# Tuning a helical minibinder against a DUF1311 protein

The target was a DUF1311 domain-containing protein from the bacterium Sphingomonas cavernae. The binding site spanned helices and adjoining loops, where a tyrosine and a phenylalanine lay among other largely nonpolar residues.

Target sequence: MTLVAALVFWAQAAVPPPQEQLQANCAAPAYATDMLVCDDYDLRARDAEMGAMLTQLDATPVTGLPPLIEPQAEWFKRRSRCAFKENHRQCTADAYEERTILLRTLLEPDGAEAPRYRCAASWLPEGAEARILRKRALVIWSKGKRIGVAMQRFEHSDWRPYALLEGTFEQPEVVGSGTSKMKCIGISH

Starting binder, 94 residues long: MKKKIENLFKNVKDPYERLQALKVFANLLFRAYKELLKEGLVTDESFFEFYDEIIEEAKEIAREHPELEEEYEKVRKEMRKIFKEFLKEVKKNK

In silico complex, binder last:
Amino acid sequence: MTLVAALVFWAQAAVPPPQEQLQANCAAPAYATDMLVCDDYDLRARDAEMGAMLTQLDATPVTGLPPLIEPQAEWFKRRSRCAFKENHRQCTADAYEERTILLRTLLEPDGAEAPRYRCAASWLPEGAEARILRKRALVIWSKGKRIGVAMQRFEHSDWRPYALLEGTFEQPEVVGSGTSKMKCIGISH
Amino acid sequence: MKKKIENLFKNVKDPYERLQALKVFANLLFRAYKELLKEGLVTDESFFEFYDEIIEEAKEIAREHPELEEEYEKVRKEMRKIFKEFLKEVKKNK
């Protein structure tokens, strides 16, 4: 009888997935960091810009590796811990700065980049290529696809970039989440 | 660390009553912090930790009991009032 089938489908379909928060909800802010962001003109604007970029990326899959690209929900949780830091405004601002640079880079057309470095890591046998972005970051790709953006530490900040850029611009080094270093060498003429 | 609030109310079985208990606790916590801030015995960061634990517990209750969404919204709005008043107290004690 169709009634029994309907009850079974209700039971299977009635459990919605847990909702993960991906950005501040300034119509109804809940967490402390959301309150701090939504009441700060510049941070509110950065959160809105981030949301617009996430919508654009939904139609263009992110292809990076977890050690170099932080999942959005994990980034949001980590950003929310900035409220627990002494310099919480600067921590939050740096979190949005890192995320904005990453997302803008991922929205750039594929194949427009010229490598300036060749990179090697034990966890990436095919290697990677990279270029400097705005004197502060390294865009990294492998097999023609962007796999991350590594950033220098922010001065006097509790925010640590997910993919950390170290070393010099002559020999950049990248530390991903839980990985050994990726070492890069400049490409000759 | 994020589990401290959950343990405080584990014996309150009715989810509606747990939301009301969270609201009462939030107000008591805020009143205590007002006095302790004057004496330099606590930090605004530590208040934000408890604040988020209360919000997380309230959201989890509403997630498990969707019929209580309106009651969750009352808790969220009360917490927002508390947050704004707390920031005024921090500014006053600078």

Every structure and outcome here was computed with a structural model, so the effects are plausible predictions that no experiment has checked.

The binder met the site with its third and fourth helices. Helix 3 ran past the target's Y31, A32 and F84, while helix 4 covered its A28, P29, M35 and L36. Each round applied one or more swaps to the best design so far.

## Round 1: K59P

The binder's K59, in helix 3, hydrogen-bonded to the target's Q21 and leaned on its Y31. Applied to the starting design, K59P was predicted to disfavor binding strongly, and it was dropped.

No reliable bound arrangement emerged. Proline lacks the backbone hydrogen that helices use for bonding, so it probably distorted helix 3 as well as removing the lysine's contacts.

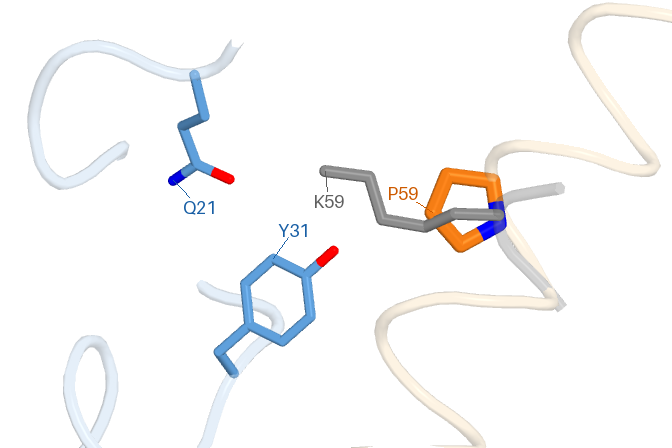
K59P on the earlier pose, with the old side chain gray, the new one orange, and target residues Q21 and Y31 blue. Dashes in these pictures mark polar contacts in a single prediction; the text counts only contacts that most of the models share.

## Round 2: D52W

D52, in the binder's helix 3, sat against target Y31 and F84 and hydrogen-bonded to the backbone of target A32. The computed verdict on D52W was much poorer binding, so the starting design stayed.

The variant could not be placed on the target with confidence. Tryptophan was probably too bulky here, and its side chain cannot accept a hydrogen bond as aspartate does.

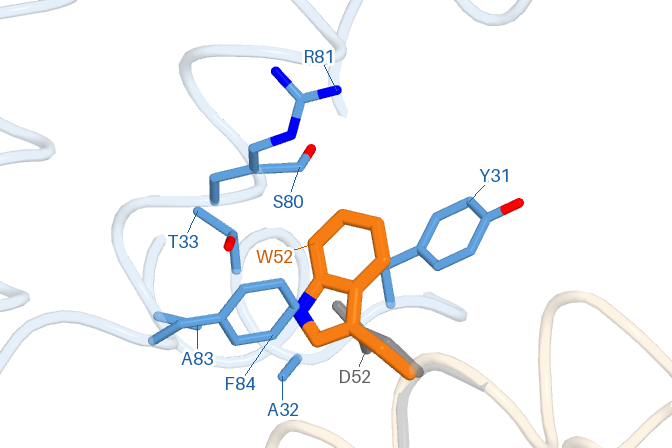
D52W on the earlier pose, among target residues including Y31, A32 and F84.

## Round 3: D52P

The same aspartate, with its bond to the target's A32 backbone, next became proline. With D52P in place, the modelled binder engaged the target far worse than the starting design did, and D52 was retained.

Again the complex was uncertain. Proline may have bent the helix, but both replacements removed the carboxylate, which suggested that its hydrogen bond mattered.

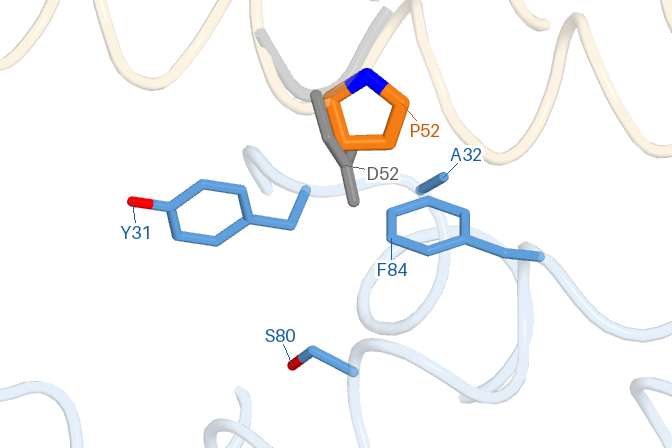
D52P on the earlier pose, beside target Y31, A32, S80 and F84.

## Round 4: E49D

The binder's E49, in helix 3, rested on target F84. The binder bearing E49D was expected to hold the target much less tightly than the starting design, and it was discarded.

There was no dependable complex to inspect. Aspartate is one carbon shorter than glutamate, so it may have offered the ring less nonpolar surface while placing its charge awkwardly.

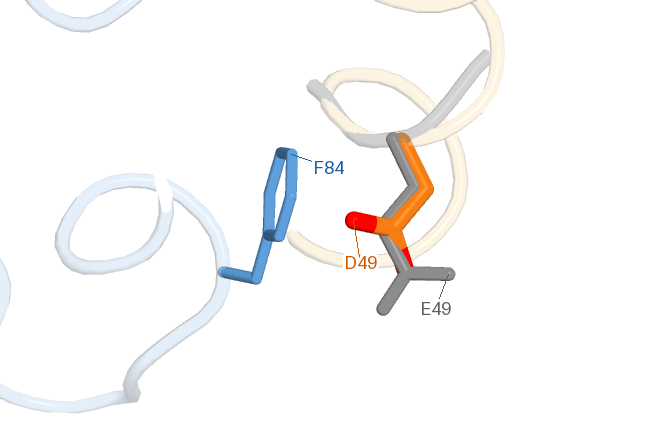
E49D on the earlier pose, next to target F84.

## Round 5: R76K

In the binder's helix 4, R76 touched target A28 and A30 and hydrogen-bonded to the backbone of target P29. For R76K, predicted binding was higher, making this the best design so far.

The lysine touched only A30, and binder R80 took over the bond to P29. Binder E56 now packed against target Y31, and K59 traded its earlier contacts for a hydrogen bond to that tyrosine, while binder Y51 lost its bond to the A30 backbone. A smaller residue at 76 may have let R80 settle against the loop.

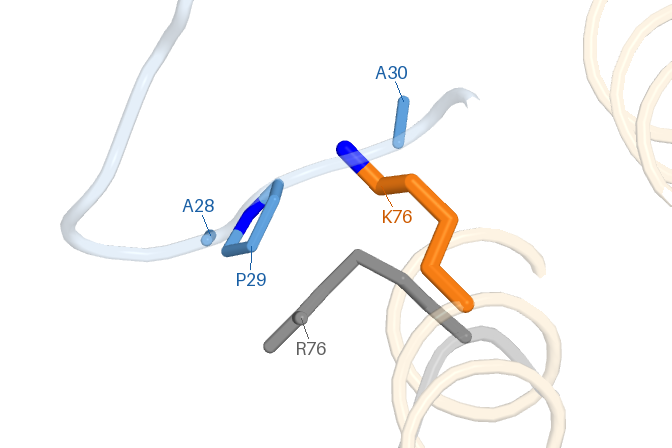
R76K beside target A28, P29 and A30.

## Round 6: K76A

The binder's new K76, which lay against target A30, was trimmed to alanine. Applied to the best design so far, K76A favored binding in the prediction and was carried forward.

A76 made no lasting contact, and the binder shifted on the target. Its K59 went back to packing against target Y31 instead of bonding to it, and its E56 stopped packing there. The gain was probably indirect, since alanine suits helices and takes up little room.

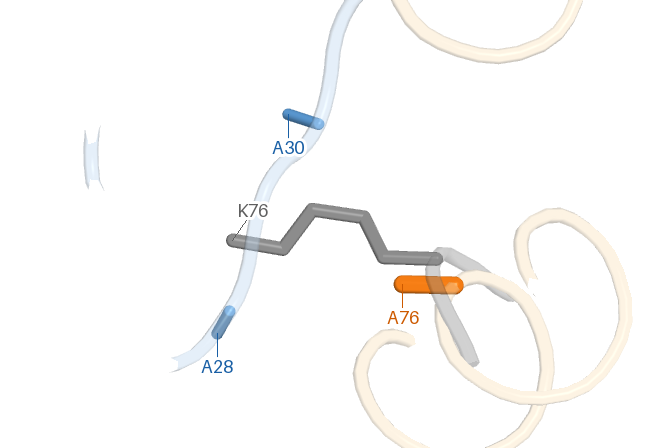
K76A near target A28 and A30.

## Round 7: A76Y, F83Y and V90K

Three swaps arrived together in the binder's helix 4. F83 lay on target A32, M35 and L36, whereas A76 and V90 had no regular partners. The predicted verdict was sharply worsened binding, and none was kept.

The variant found no convincing position on the target. A tyrosine at 76 could have crowded the nearby loop, and one at 83 would bring a hydroxyl to a greasy patch, but this round could not separate the three effects.

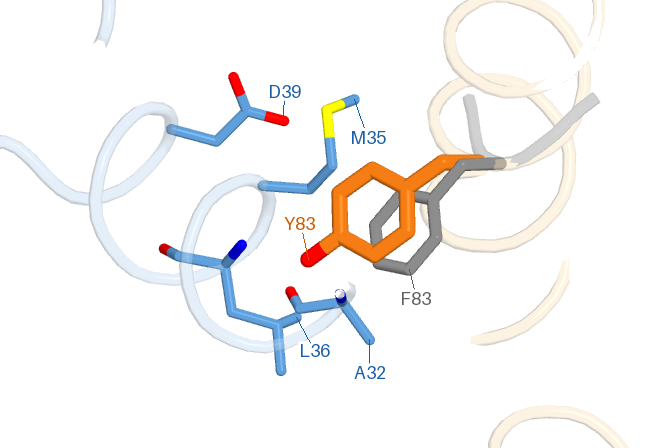
F83Y on the earlier pose, with target A32, M35, L36 and D39.

## Round 8: F48L, R63K and R80H

In the binder's helix 3, F48 nestled among target A32, L36, A83 and F84, and R63 grazed target P18. In helix 4, R80 touched target A28, P29 and M35 and bonded to the P29 backbone. With all three swaps in place, modelled engagement was far worse than for the best design so far, and the set was rejected.

No trustworthy arrangement resulted. Leucine might have underfilled the space left by F48, and histidine might have fallen short of P29, though neither was tested alone.

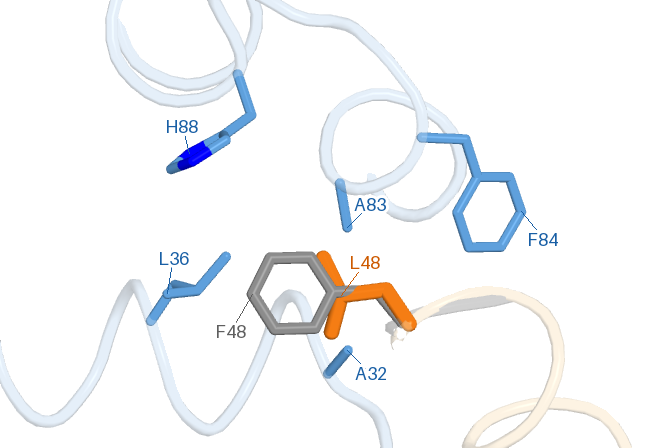
F48L on the earlier pose, among target A32, L36, A83, F84 and H88.

## Round 9: Y72A

Y72, in the binder's helix 4, only brushed target A30. The binder bearing Y72A was predicted to bind far less tightly than the best design so far, so the tyrosine stayed.

Its placement became uncertain, which so faint a contact hardly explained. The ring may have been supporting the binder's own fold.

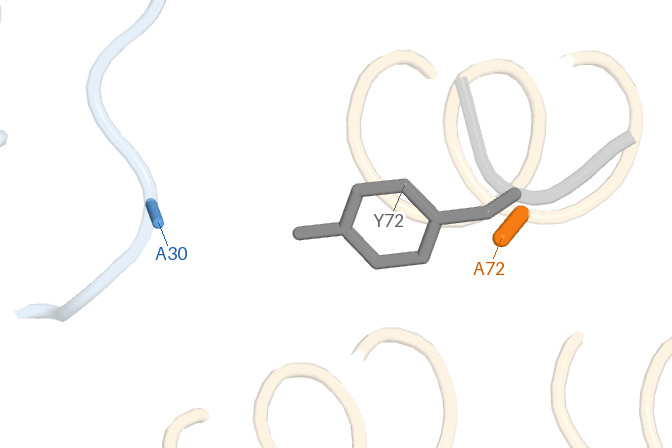
Y72A on the earlier pose, near target A30.

## Round 10: E60K

The binder's E60, in helix 3, had no persistent contact with the target. For E60K, computed binding was much lower, and the swap was left behind.

The lysine had no lasting partner either, so direct contacts offered no explanation. Reversing the charge may have upset electrostatics within the binder or across the interface.

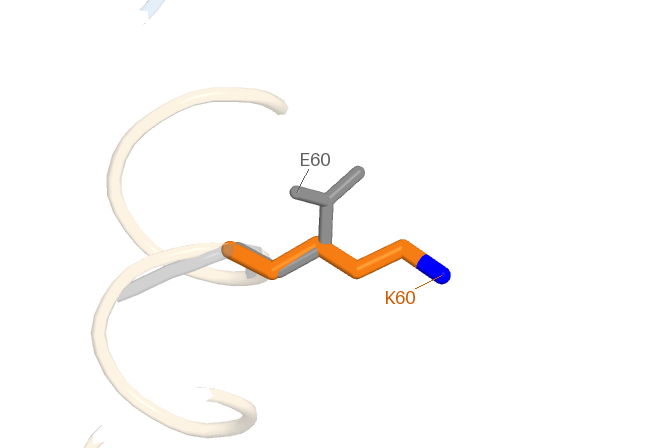
E60K with the old binder laid onto the new pose and no target residue close enough to draw.

## Round 11: E49R

Binder E49, still resting on target F84, now became arginine. Applied to the best design so far, E49R was expected to disfavor binding heavily, and it was not adopted.

The bound arrangement was again unresolved. Together with E49D, this suggested that the spot was sensitive to side-chain shape and to where a charge ended up beside the ring.

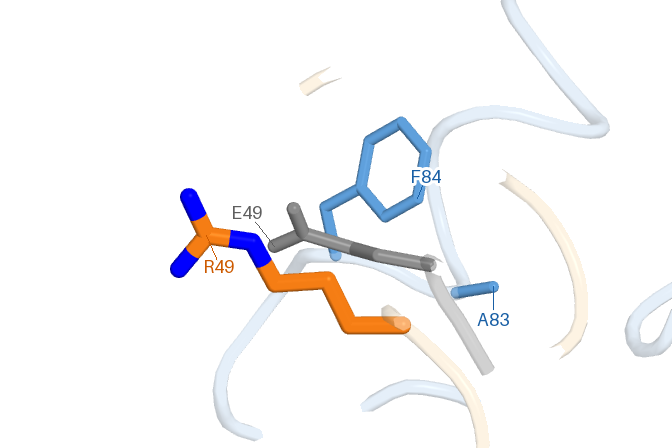
E49R beside target A83 and F84.

## Round 12: E45V, E49I and E56D

Three glutamates in the binder's helix 3 changed at once. E45 touched target F84, K85 and E86, E49 lay on F84, and E56 hydrogen-bonded to target Y31. The modelled verdict was improved binding, and all three swaps joined the best design so far.

The binder shifted, with V45 and I49 both against F84, while D56 kept the bond to Y31 and also packed against it. Target H88 gained a hydrogen bond from binder D44 and contact with F48, and binder Y51 regained its bond to the target's A30 backbone. Nonpolar side chains plausibly suited F84 better than charged ones, but no single swap could be credited.

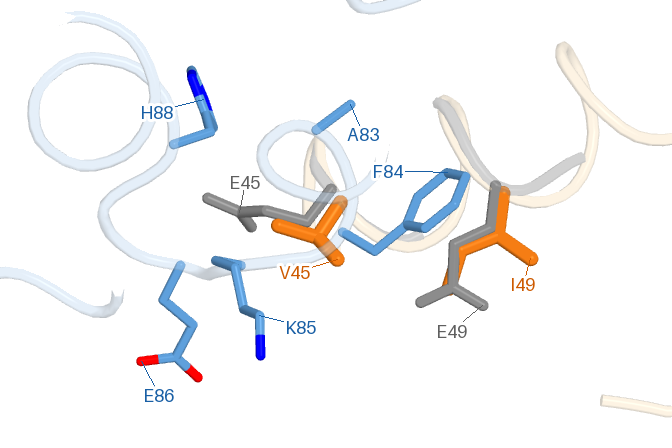
E45V and E49I near target A83, F84, K85, E86 and H88, with the old binder laid onto the new pose.

## Round 13: F83Y

The binder's F83, covering target A32, M35 and L36 from helix 4, was now changed alone. With F83Y in place, predicted engagement was worse than for the best design so far, so phenylalanine remained.

The tyrosine kept A32 and M35 but lost L36. Binder F48 also left L36, D52 stopped packing against A32, and Y51 lost its bond to the target backbone. Accommodating a hydroxyl on this nonpolar patch probably loosened the surrounding fit.

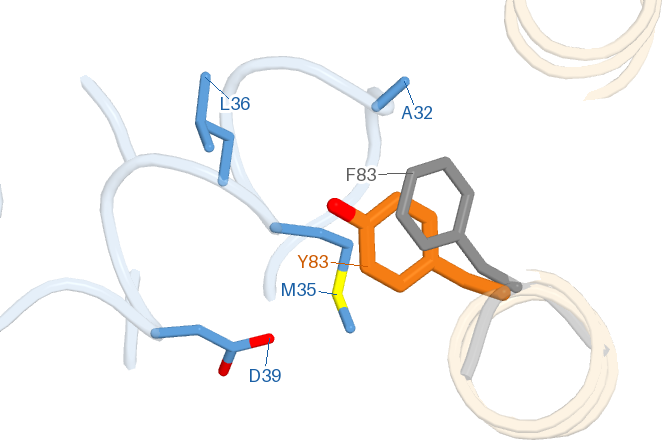
F83Y by target A32, M35, L36 and D39, with the old binder laid onto the new pose.

## Round 14: I55V

I55, in the binder's helix 3, sat against target A30 and Y31. The binder bearing I55V was predicted to hold on about as tightly as the best design so far, which kept its isoleucine.

Valine reached the same residues, so the extra carbon apparently added little.

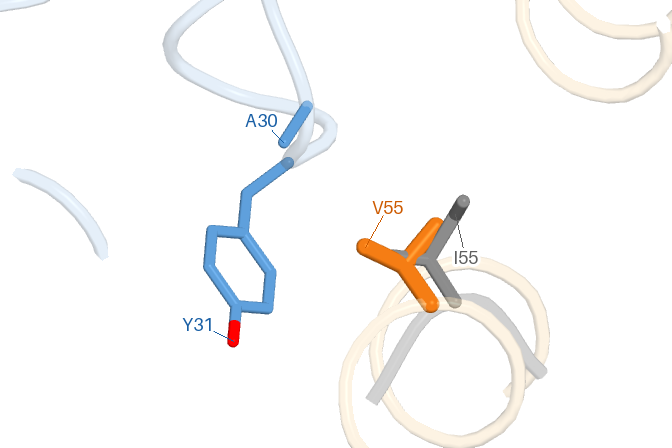
I55V beside target A30 and Y31.

## Round 15: E60D

Binder E60, still without a regular target partner, was shortened to aspartate. For E60D, expected binding held about steady, and the swap was not carried forward.

D60 formed a hydrogen bond to target Q19, perhaps worth little more than a bond to water. Set beside E60K, this suggested that charge mattered more than length here.

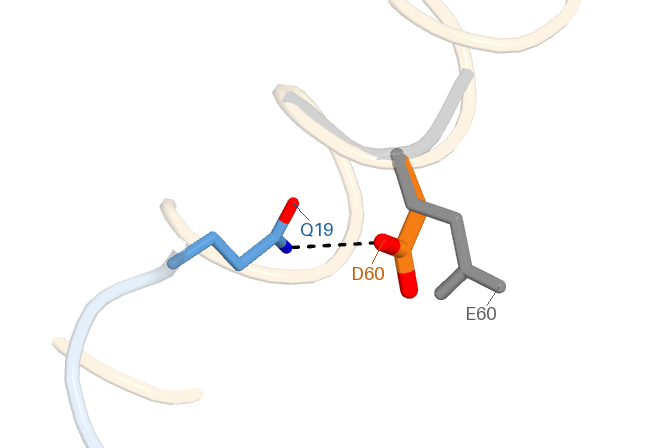
E60D near target Q19, with the old binder laid onto the new pose.

## The final design

The overall best design came from round 12. It carried E45V, E49I, E56D and R76A, its predicted binding was far better than the starting design's, and its interface was modelled with confidence.

Final sequence: MKKKIENLFKNVKDPYERLQALKVFANLLFRAYKELLKEGLVTDVSFFIFYDEIIDEAKEIAREHPELEEEYEKVAKEMRKIFKEFLKEVKKNK

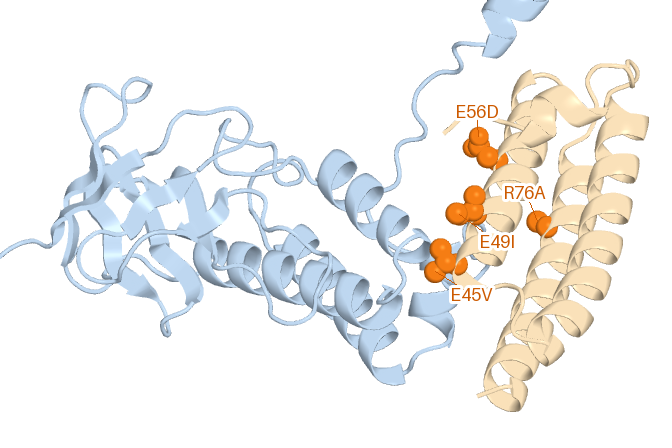
The final complex, with the target pale blue, the binder pale orange and the side chains that differ from the start as orange spheres.

## What this target wants from a binder

The predictions favored nonpolar cover for the target's F84, supplied by binder V45, F48 and I49, with F48 also reaching target A32, L36 and H88. On the target's A32, M35 and L36 patch, they preferred phenylalanine to tyrosine at binder position 83, with K84 and L87 alongside.

Around that core, the favored design hydrogen-bonded to the target's backbone through Y51, D52 and R80, and to its H88 and Y31 through D44 and D56. Of those binder residues, only D52 was tested alone, and neither replacement was tolerated. Either isoleucine or valine served at binder position 55, while position 76 did best with a small alanine.

The predictions argued against proline in helix 3, bulk at binder position 52, aspartate or arginine at 49, and lysine at 60. They also favored keeping the binder's Y72, a reminder that a residue can matter even when it scarcely meets the target.